The target is a helix-turn-helix conjugative transposon-like domain-containing protein, or possibly one domain of it.

Target sequence: MKKNYPLVPFPLIVKAADGNSEAINQIIRHYRGYMTKRSLRLMKDEYGNQSMVVDEVLRGRMETRLITKILSFEIK

Starting minibinder: DEEEEEEDEGGRVSRRRRRRIASMYLRIFYRDLQRIDAEAMAAVGPGAELSDEAVLAVLDKAWDRAQEIYEALVQ

The predicted pose of the binder on its target:
């Protein structure tokens, strides 16, 4: 069984393309798992232990990039 | 096969078709994102992480690829 992010229902997609903030946020939430995974960075704590920690600045950059792409997509 | 739709203008696509195409674009984007991400991860090797620029480039590539596919589909 694969981890699956089913596509967002069409009313939400239409609202997001029109700039509806709640619809955009729901779509971003749908992809947040991916963005979180790719924003993990190796951090060393004060005891020398290493762990993967979310770089929230990078995740925010990814979210902004995705929002920009959604809003700039034009149906021709 | 696709349902045939009436065109109500010279050159305009029906609103239902445009909504379907927009939904398909997001599906293509997500599929291509996964593929392009996997290719980038393979290039850096197991246990490595993509640089910030590489992560953003994966998003850019997926968007560009989805746009190209969309344009080919609507021709």
């Amino acid at each position: 069984m694969k981890k699956n992010y089913p596509l967002v229902p069409f009313p939400l997609i239409v609202k997001a393309a029109d700039g509806n903030s709640e619809a955009i946020n729901q779509i971003i939430r749908h992809y947040r798992g991916y963005m979180t995974k790719r924003s993990l960075r190796l951090m060393k704590d004060e005891y020398g232990n290493q762990s993967m920690v979310v770089d929230e600045v990078l995740r925010g950059r990814m979210e902004t990039r995705l929002i920009t792409k959604i809003l700039s997509f034009e149906i021709k | 096969d696709e349902e045939e739709e009436e065109e109500d203008e010279g050159g305009r696509v029906s609103r239902r078709r445009r909504r379907r195409i927009a939904s398909m674009y997001l599906r293509i984007f997500y599929r291509d994102l996964q593929r392009i991400d996997a290719e980038a991860m393979a290039a850096v090797g197991p246990g490595a992480e993509l640089s910030d620029e590489a992560v953003l480039a994966v998003l850019d590539k997926a968007w560009d690829r989805a746009q190209e596919i969309y344009e080919a589909l609507v021709q």

Every structure and binding outcome here is a computed prediction, not a measurement.

Each design is built on the best binder so far, called the template, which at first is the starting sequence. Y30->V replaces a tyrosine in the binder's second helix that rests against target Y5 and Y31. Which word fits its predicted binding, stronger or weaker?

Neither; it is about equal, so the template stays. Valine keeps the contact with target Y31 and loses Y5, and binder L26 loses its backbone hydrogen bond to target Y31. A large ring seems optional here.

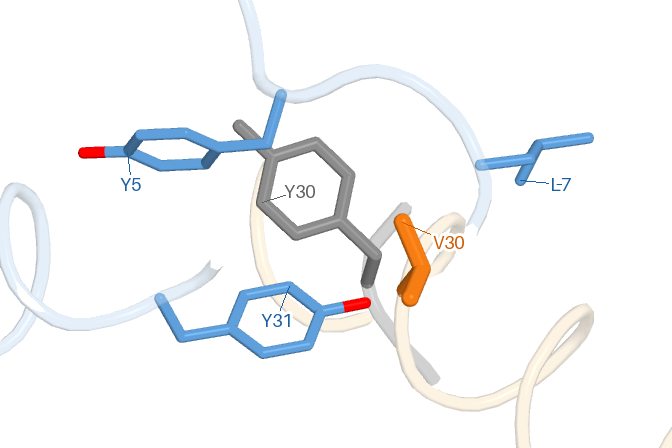
Y30->V beside target Y5, L7 and Y31, with the old side chain in gray, the new one in orange and target residues in blue. Each close-up shows one of several predicted models, with close polar atoms joined by dashes; a bond that most other predictions lack is treated as absent in the text.

W63->Q changes a tryptophan in the binder's third helix that lies against target K69. Is this design better, worse or the same as the template?

It is predicted to be about the same, and is set aside. Glutamine still touches target K69, although binder D60 loses its salt bridge to that lysine. A smaller, polar side chain apparently covers this spot well enough.

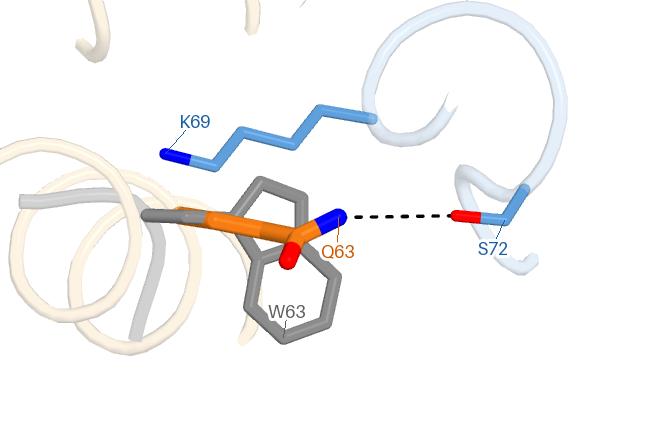
W63->Q with target K69 and S72.

R18->I puts isoleucine in the second helix, where arginine only grazes target I75. How would you describe the outcome?

Predicted binding is essentially unchanged, and arginine stays. Isoleucine settles against target F10 and I75. Those are natural partners for a nonpolar side chain, but the added contact brings no clear benefit.

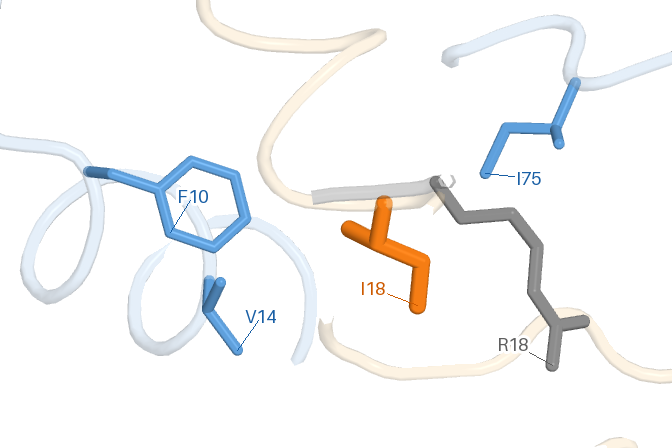
R18->I near target F10, V14 and I75.

D37->I replaces a second-helix aspartate that sits against target Y34 and R38, hydrogen bonding to the tyrosine and forming a salt bridge with the arginine. Does this make the association less stable?

Yes, it is predicted to be far less stable, and the design is dropped. The binder can no longer be placed reliably, so there are no new contacts to describe. Isoleucine has neither a negative charge nor a side-chain hydrogen bond acceptor, which probably leaves both polar partners unsatisfied.

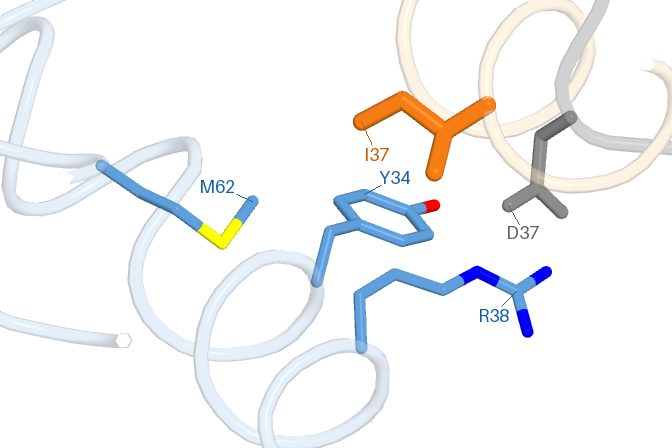
D37->I with target Y34, R38 and M62.

R27->N shortens a second-helix side chain that touches target L7. Is the result a stronger or weaker binder than the template?

Neither; it is modelled as roughly on par and is not kept. Asparagine still reaches target L7, suggesting that this contact needs neither the length nor the charge of arginine.

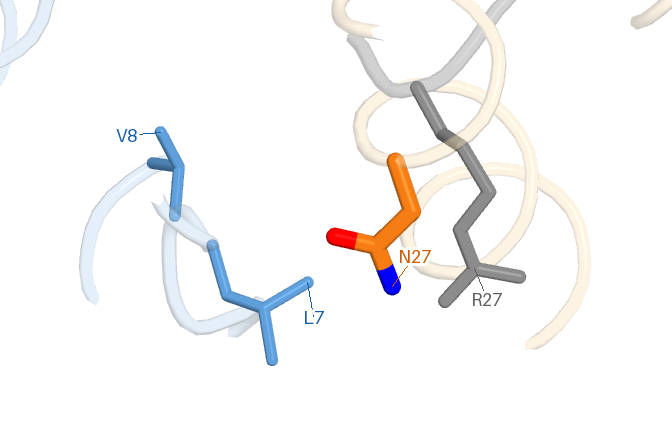
R27->N beside target L7 and V8.

Y70->M changes a third-helix tyrosine that leans on target F73 and I75 and hydrogen bonds to the backbone of target K76. Stronger or weaker: which would you pick?

Predicted binding is about equal, so tyrosine remains. Methionine makes no consistent contact with the target. Elsewhere, binder E53 gains a salt bridge to target R61 and binder L56 meets target L58, while binder D60 loses its bridge to target K69. The gains may offset the losses, or the tyrosine may contribute less than its contacts suggest.

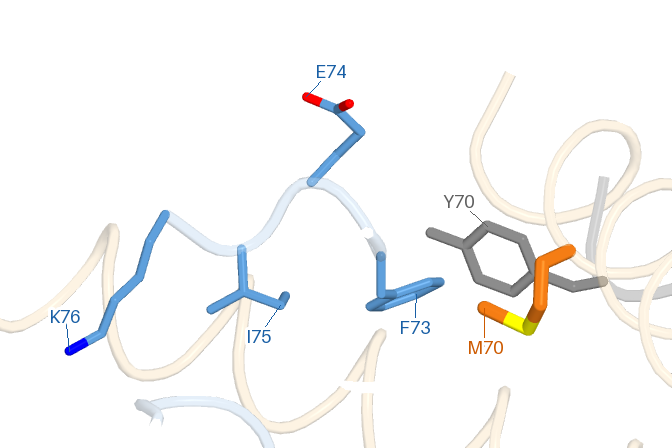
Y70->M with target F73, E74, I75 and K76.

E49->D trims a glutamate in the loop between the binder's second and third helices, where it lies along target R41 and forms a salt bridge with it. Is binding better, worse or the same?

It is computed to be much the same, and the template holds. Aspartate keeps the charge but only brushes target L40, R41 and L42, presumably because it is shorter. The salt bridge appears dispensable.

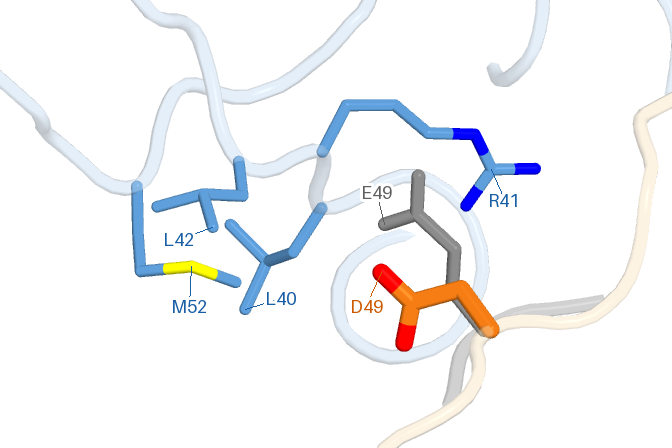
E49->D near target L40, R41, L42 and M52.

D37->P puts proline in place of the aspartate that bonds with target Y34 and R38. What happens to binding?

It is predicted to be impaired, and aspartate stays. No trustworthy arrangement of the complex emerges. Proline can disrupt a helix, but since isoleucine also does harm here, the simplest shared explanation is the loss of the aspartate's hydrogen bond and salt bridge.

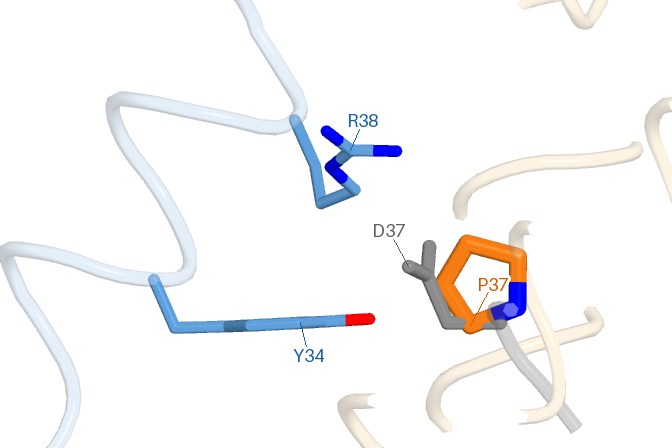
D37->P with target Y34 and R38.

A54->E adds a negative charge to the third helix, at an alanine with no lasting target contact. Does it destabilize the complex?

No, predicted stability is about the same, and the replacement is left behind. Glutamate finds no steady partner either, probably because this position lies too far from the target.

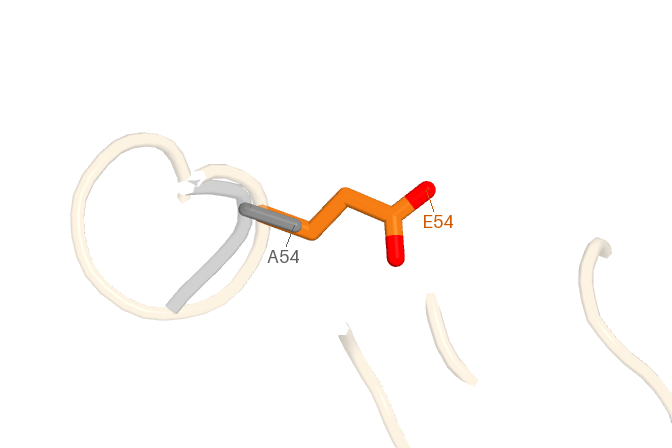
A54->E, with no target residue close enough to draw.

E49->W swaps the loop glutamate paired with target R41 for a large aromatic residue. Does this design bind more strongly or more weakly than the template?

Neither, according to the prediction, so it is not adopted. Tryptophan lies against target R41 and L42. Its broad ring may make up for the missing salt bridge, though the aspartate design suggests there is little to make up for.

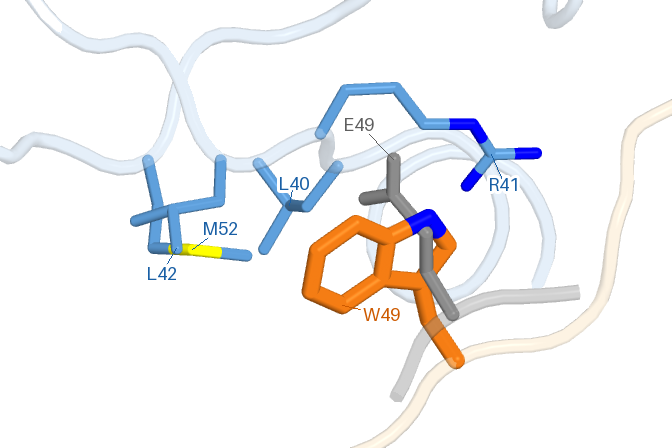
E49->W among target L40, R41, L42 and M52.

Q67->I replaces a third-helix glutamine that touches target F73. Would you call its binding stronger or weaker?

It is expected to be about equal, leaving the template as it is. A nonpolar residue might seem a good match for phenylalanine, yet isoleucine holds no steady target contact. The original contact probably counts for little.

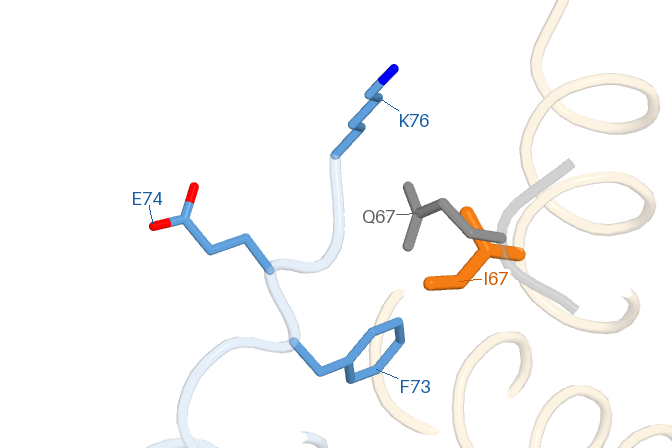
Q67->I near target F73, E74 and K76.

R18->W brings tryptophan to the position where arginine skims target I75. Is it better, worse or the same for binding?

The prediction is about the same, and arginine is retained. Like isoleucine, tryptophan meets target F10 and I75. Both designs also lose the hydrogen bond from binder L26 to target Y31 and the salt bridge from binder D60 to target K69, so gains and losses may cancel.

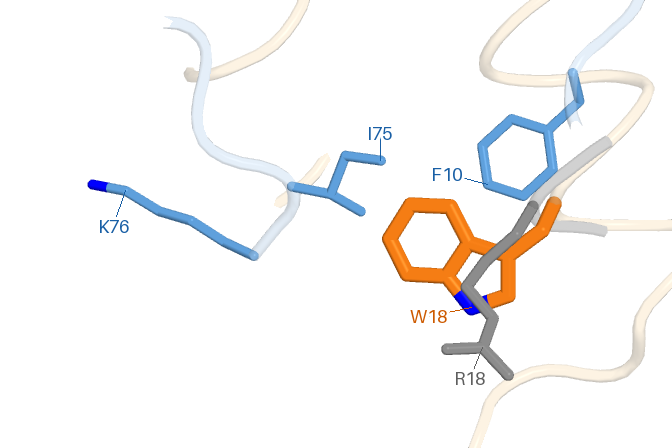
R18->W with target F10, I75 and K76, the old binder superimposed on the new pose.

E49->N puts a short, neutral amide in place of the glutamate that bridges to target R41. How does binding respond?

Modelled binding is essentially unchanged, and so the template stays. Asparagine gives up target R41 and hydrogen bonds to the backbone of target L40. With acidic, aromatic and neutral polar residues all faring alike, this loop position looks permissive.

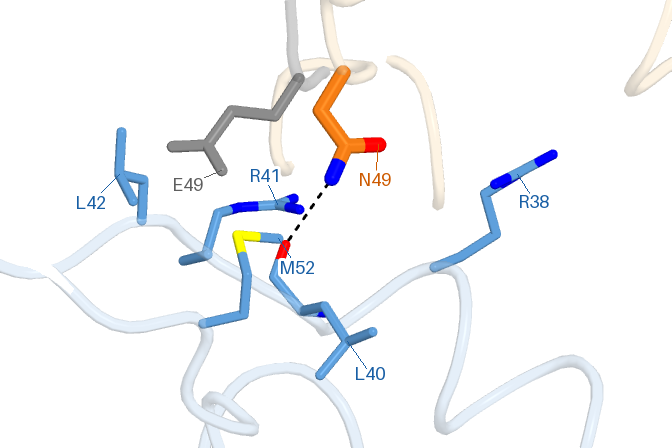
E49->N with target R38, L40, R41, L42 and M52.

Y25->F removes the hydroxyl from a second-helix tyrosine that rests on target F73. Does the association become less stable?

No, it is predicted to become far more stable, and this design is the new template. Phenylalanine keeps target F73 and also reaches I13. Nearby, binder L26 gains target L12 and I27, and binder L33 gains target Y31. Binder E49 loses its salt bridge, and binder D37 sits less closely against target R38.

A hydroxyl is costly to bury without a hydrogen bond partner, so removing it plausibly lets the helix settle more snugly onto this nonpolar patch.

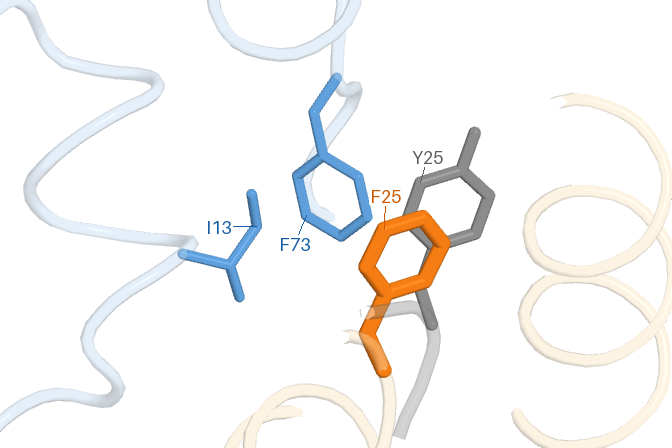
Y25->F with target I13 and F73.

With binder F25 carried forward, I36->V shortens a second-helix isoleucine that has no regular contact with the target. Is this a stronger or weaker binder?

Neither; it is predicted to be on par with the template and is passed over. Valine also stays clear of the target, which likely explains the indifference despite small contact shifts elsewhere.

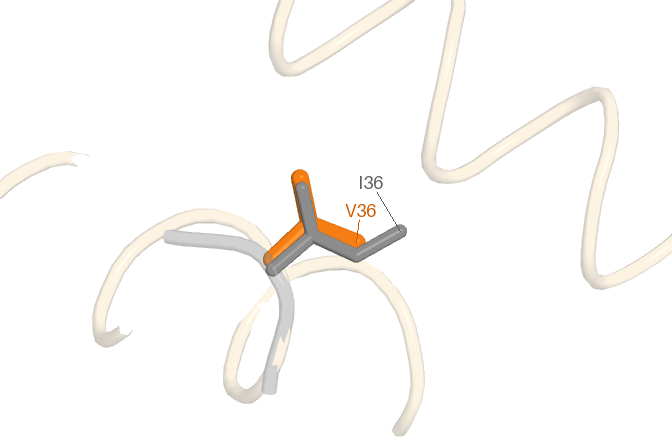
I36->V, with no target residue near enough to show.

L26->F enlarges a second-helix leucine that nestles among target L12, I13 and I27, with its backbone hydrogen bonded to target Y31. Which is it, stronger or weaker?

Predicted binding is stronger, and L26->F joins Y25->F in the template. The ring touches target V8, I13, I27 and Y31, giving up L12, and the backbone hydrogen bond survives. Binder S23 now hydrogen bonds to the backbone of target V8 and F10, and binder A22 meets target F10.

There are losses too, including the contacts of binder F25 with target I13 and binder L33 with target Y31. On balance, the larger ring probably fills this hydrophobic hollow better and helps seat the helix against the target's N-terminal stretch.

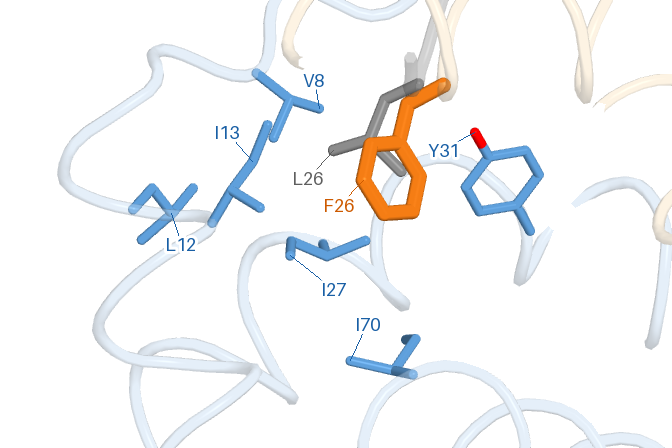
L26->F among target V8, L12, I13, I27, Y31 and I70.

E49->W returns on this template, where the glutamate touches target R41 and hydrogen bonds to the backbone of target L42. Is it better, worse or the same in this setting?

Binding is again predicted to be about the same, and glutamate stays. Tryptophan keeps the contact with target R41 and forfeits the hydrogen bond, a further sign that little depends on this side chain.

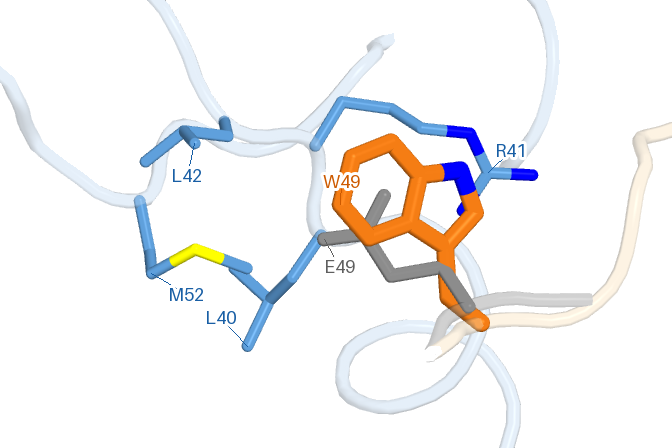
E49->W beside target L40, R41, L42 and M52.

A22->M lengthens a second-helix alanine that sits against target F10. How would you characterize the effect?

Predicted binding is impaired, so alanine is kept. Methionine reaches target F10, I13, F73 and I75, but binder S23 loses its hydrogen bond to the backbone of target V8, and binder Y70 no longer lies snugly against target F73 and K76. The extra bulk may wedge the surfaces apart, costing more than its own contacts return.

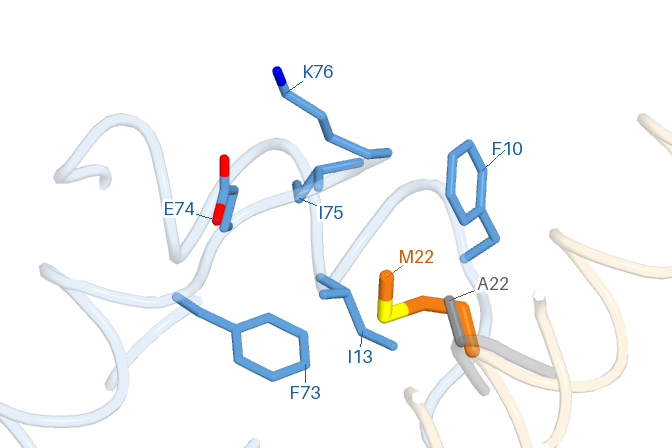
A22->M with target F10, I13, F73, I75 and K76.

Y30->W enlarges the binder ring that lies against target N4, Y5, P6 and Y31. Does it make the complex less stable?

No, computed stability is about the same, and tyrosine stays. Tryptophan touches target Y5, P6, Y31 and Y34 and hydrogen bonds to the backbone of target N4. Since valine is also neutral on the earlier template, this position seems to accept a wide range of sizes.

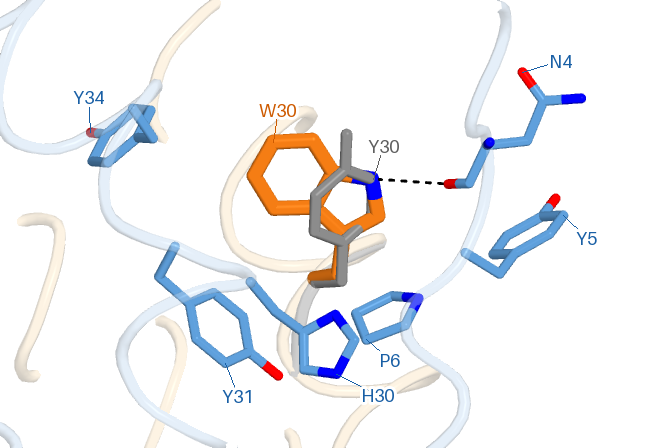
Y30->W with target N4, Y5, P6, Y31 and Y34.

The best design overall is Y25->F + L26->F, which is predicted to bind far better than the starting minibinder and has a confidently modelled interface.

Final sequence: DEEEEEEDEGGRVSRRRRRRIASMFFRIFYRDLQRIDAEAMAAVGPGAELSDEAVLAVLDKAWDRAQEIYEALVQ

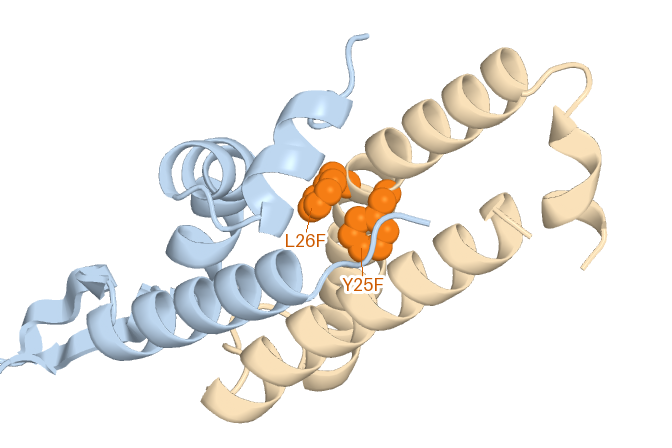
The whole final complex, with the target in pale blue, the binder in pale orange and the side chains of Y25->F + L26->F as orange spheres.

So what does this target want? The predictions favor phenylalanine at binder positions 25 and 26, facing the largely nonpolar surface formed by target V8, I13, I27, Y31 and F73. Next to them, they favor a small residue at position 22, probably so that binder S23 can reach the target backbone. Farther along that helix, they favor aspartate at position 37, paired with target Y34 and R38.

The rest of the modelled interface includes binder V55, L56 and L59 against target M62, and salt bridges from binder D52 to target R41 and from binder D60 to target R65 and K69. No design changes those residues, so their importance is untested. Binder positions 18, 27, 30, 36, 49, 54, 63, 67 and 70 tolerate the replacements tried, without clear gain.

The predictions argue against losing the aspartate at binder position 37, adding bulk at 22 or keeping the tyrosine hydroxyl at 25. They also caution against judging a side chain by how much it touches, since extra contact can come at its neighbors' expense.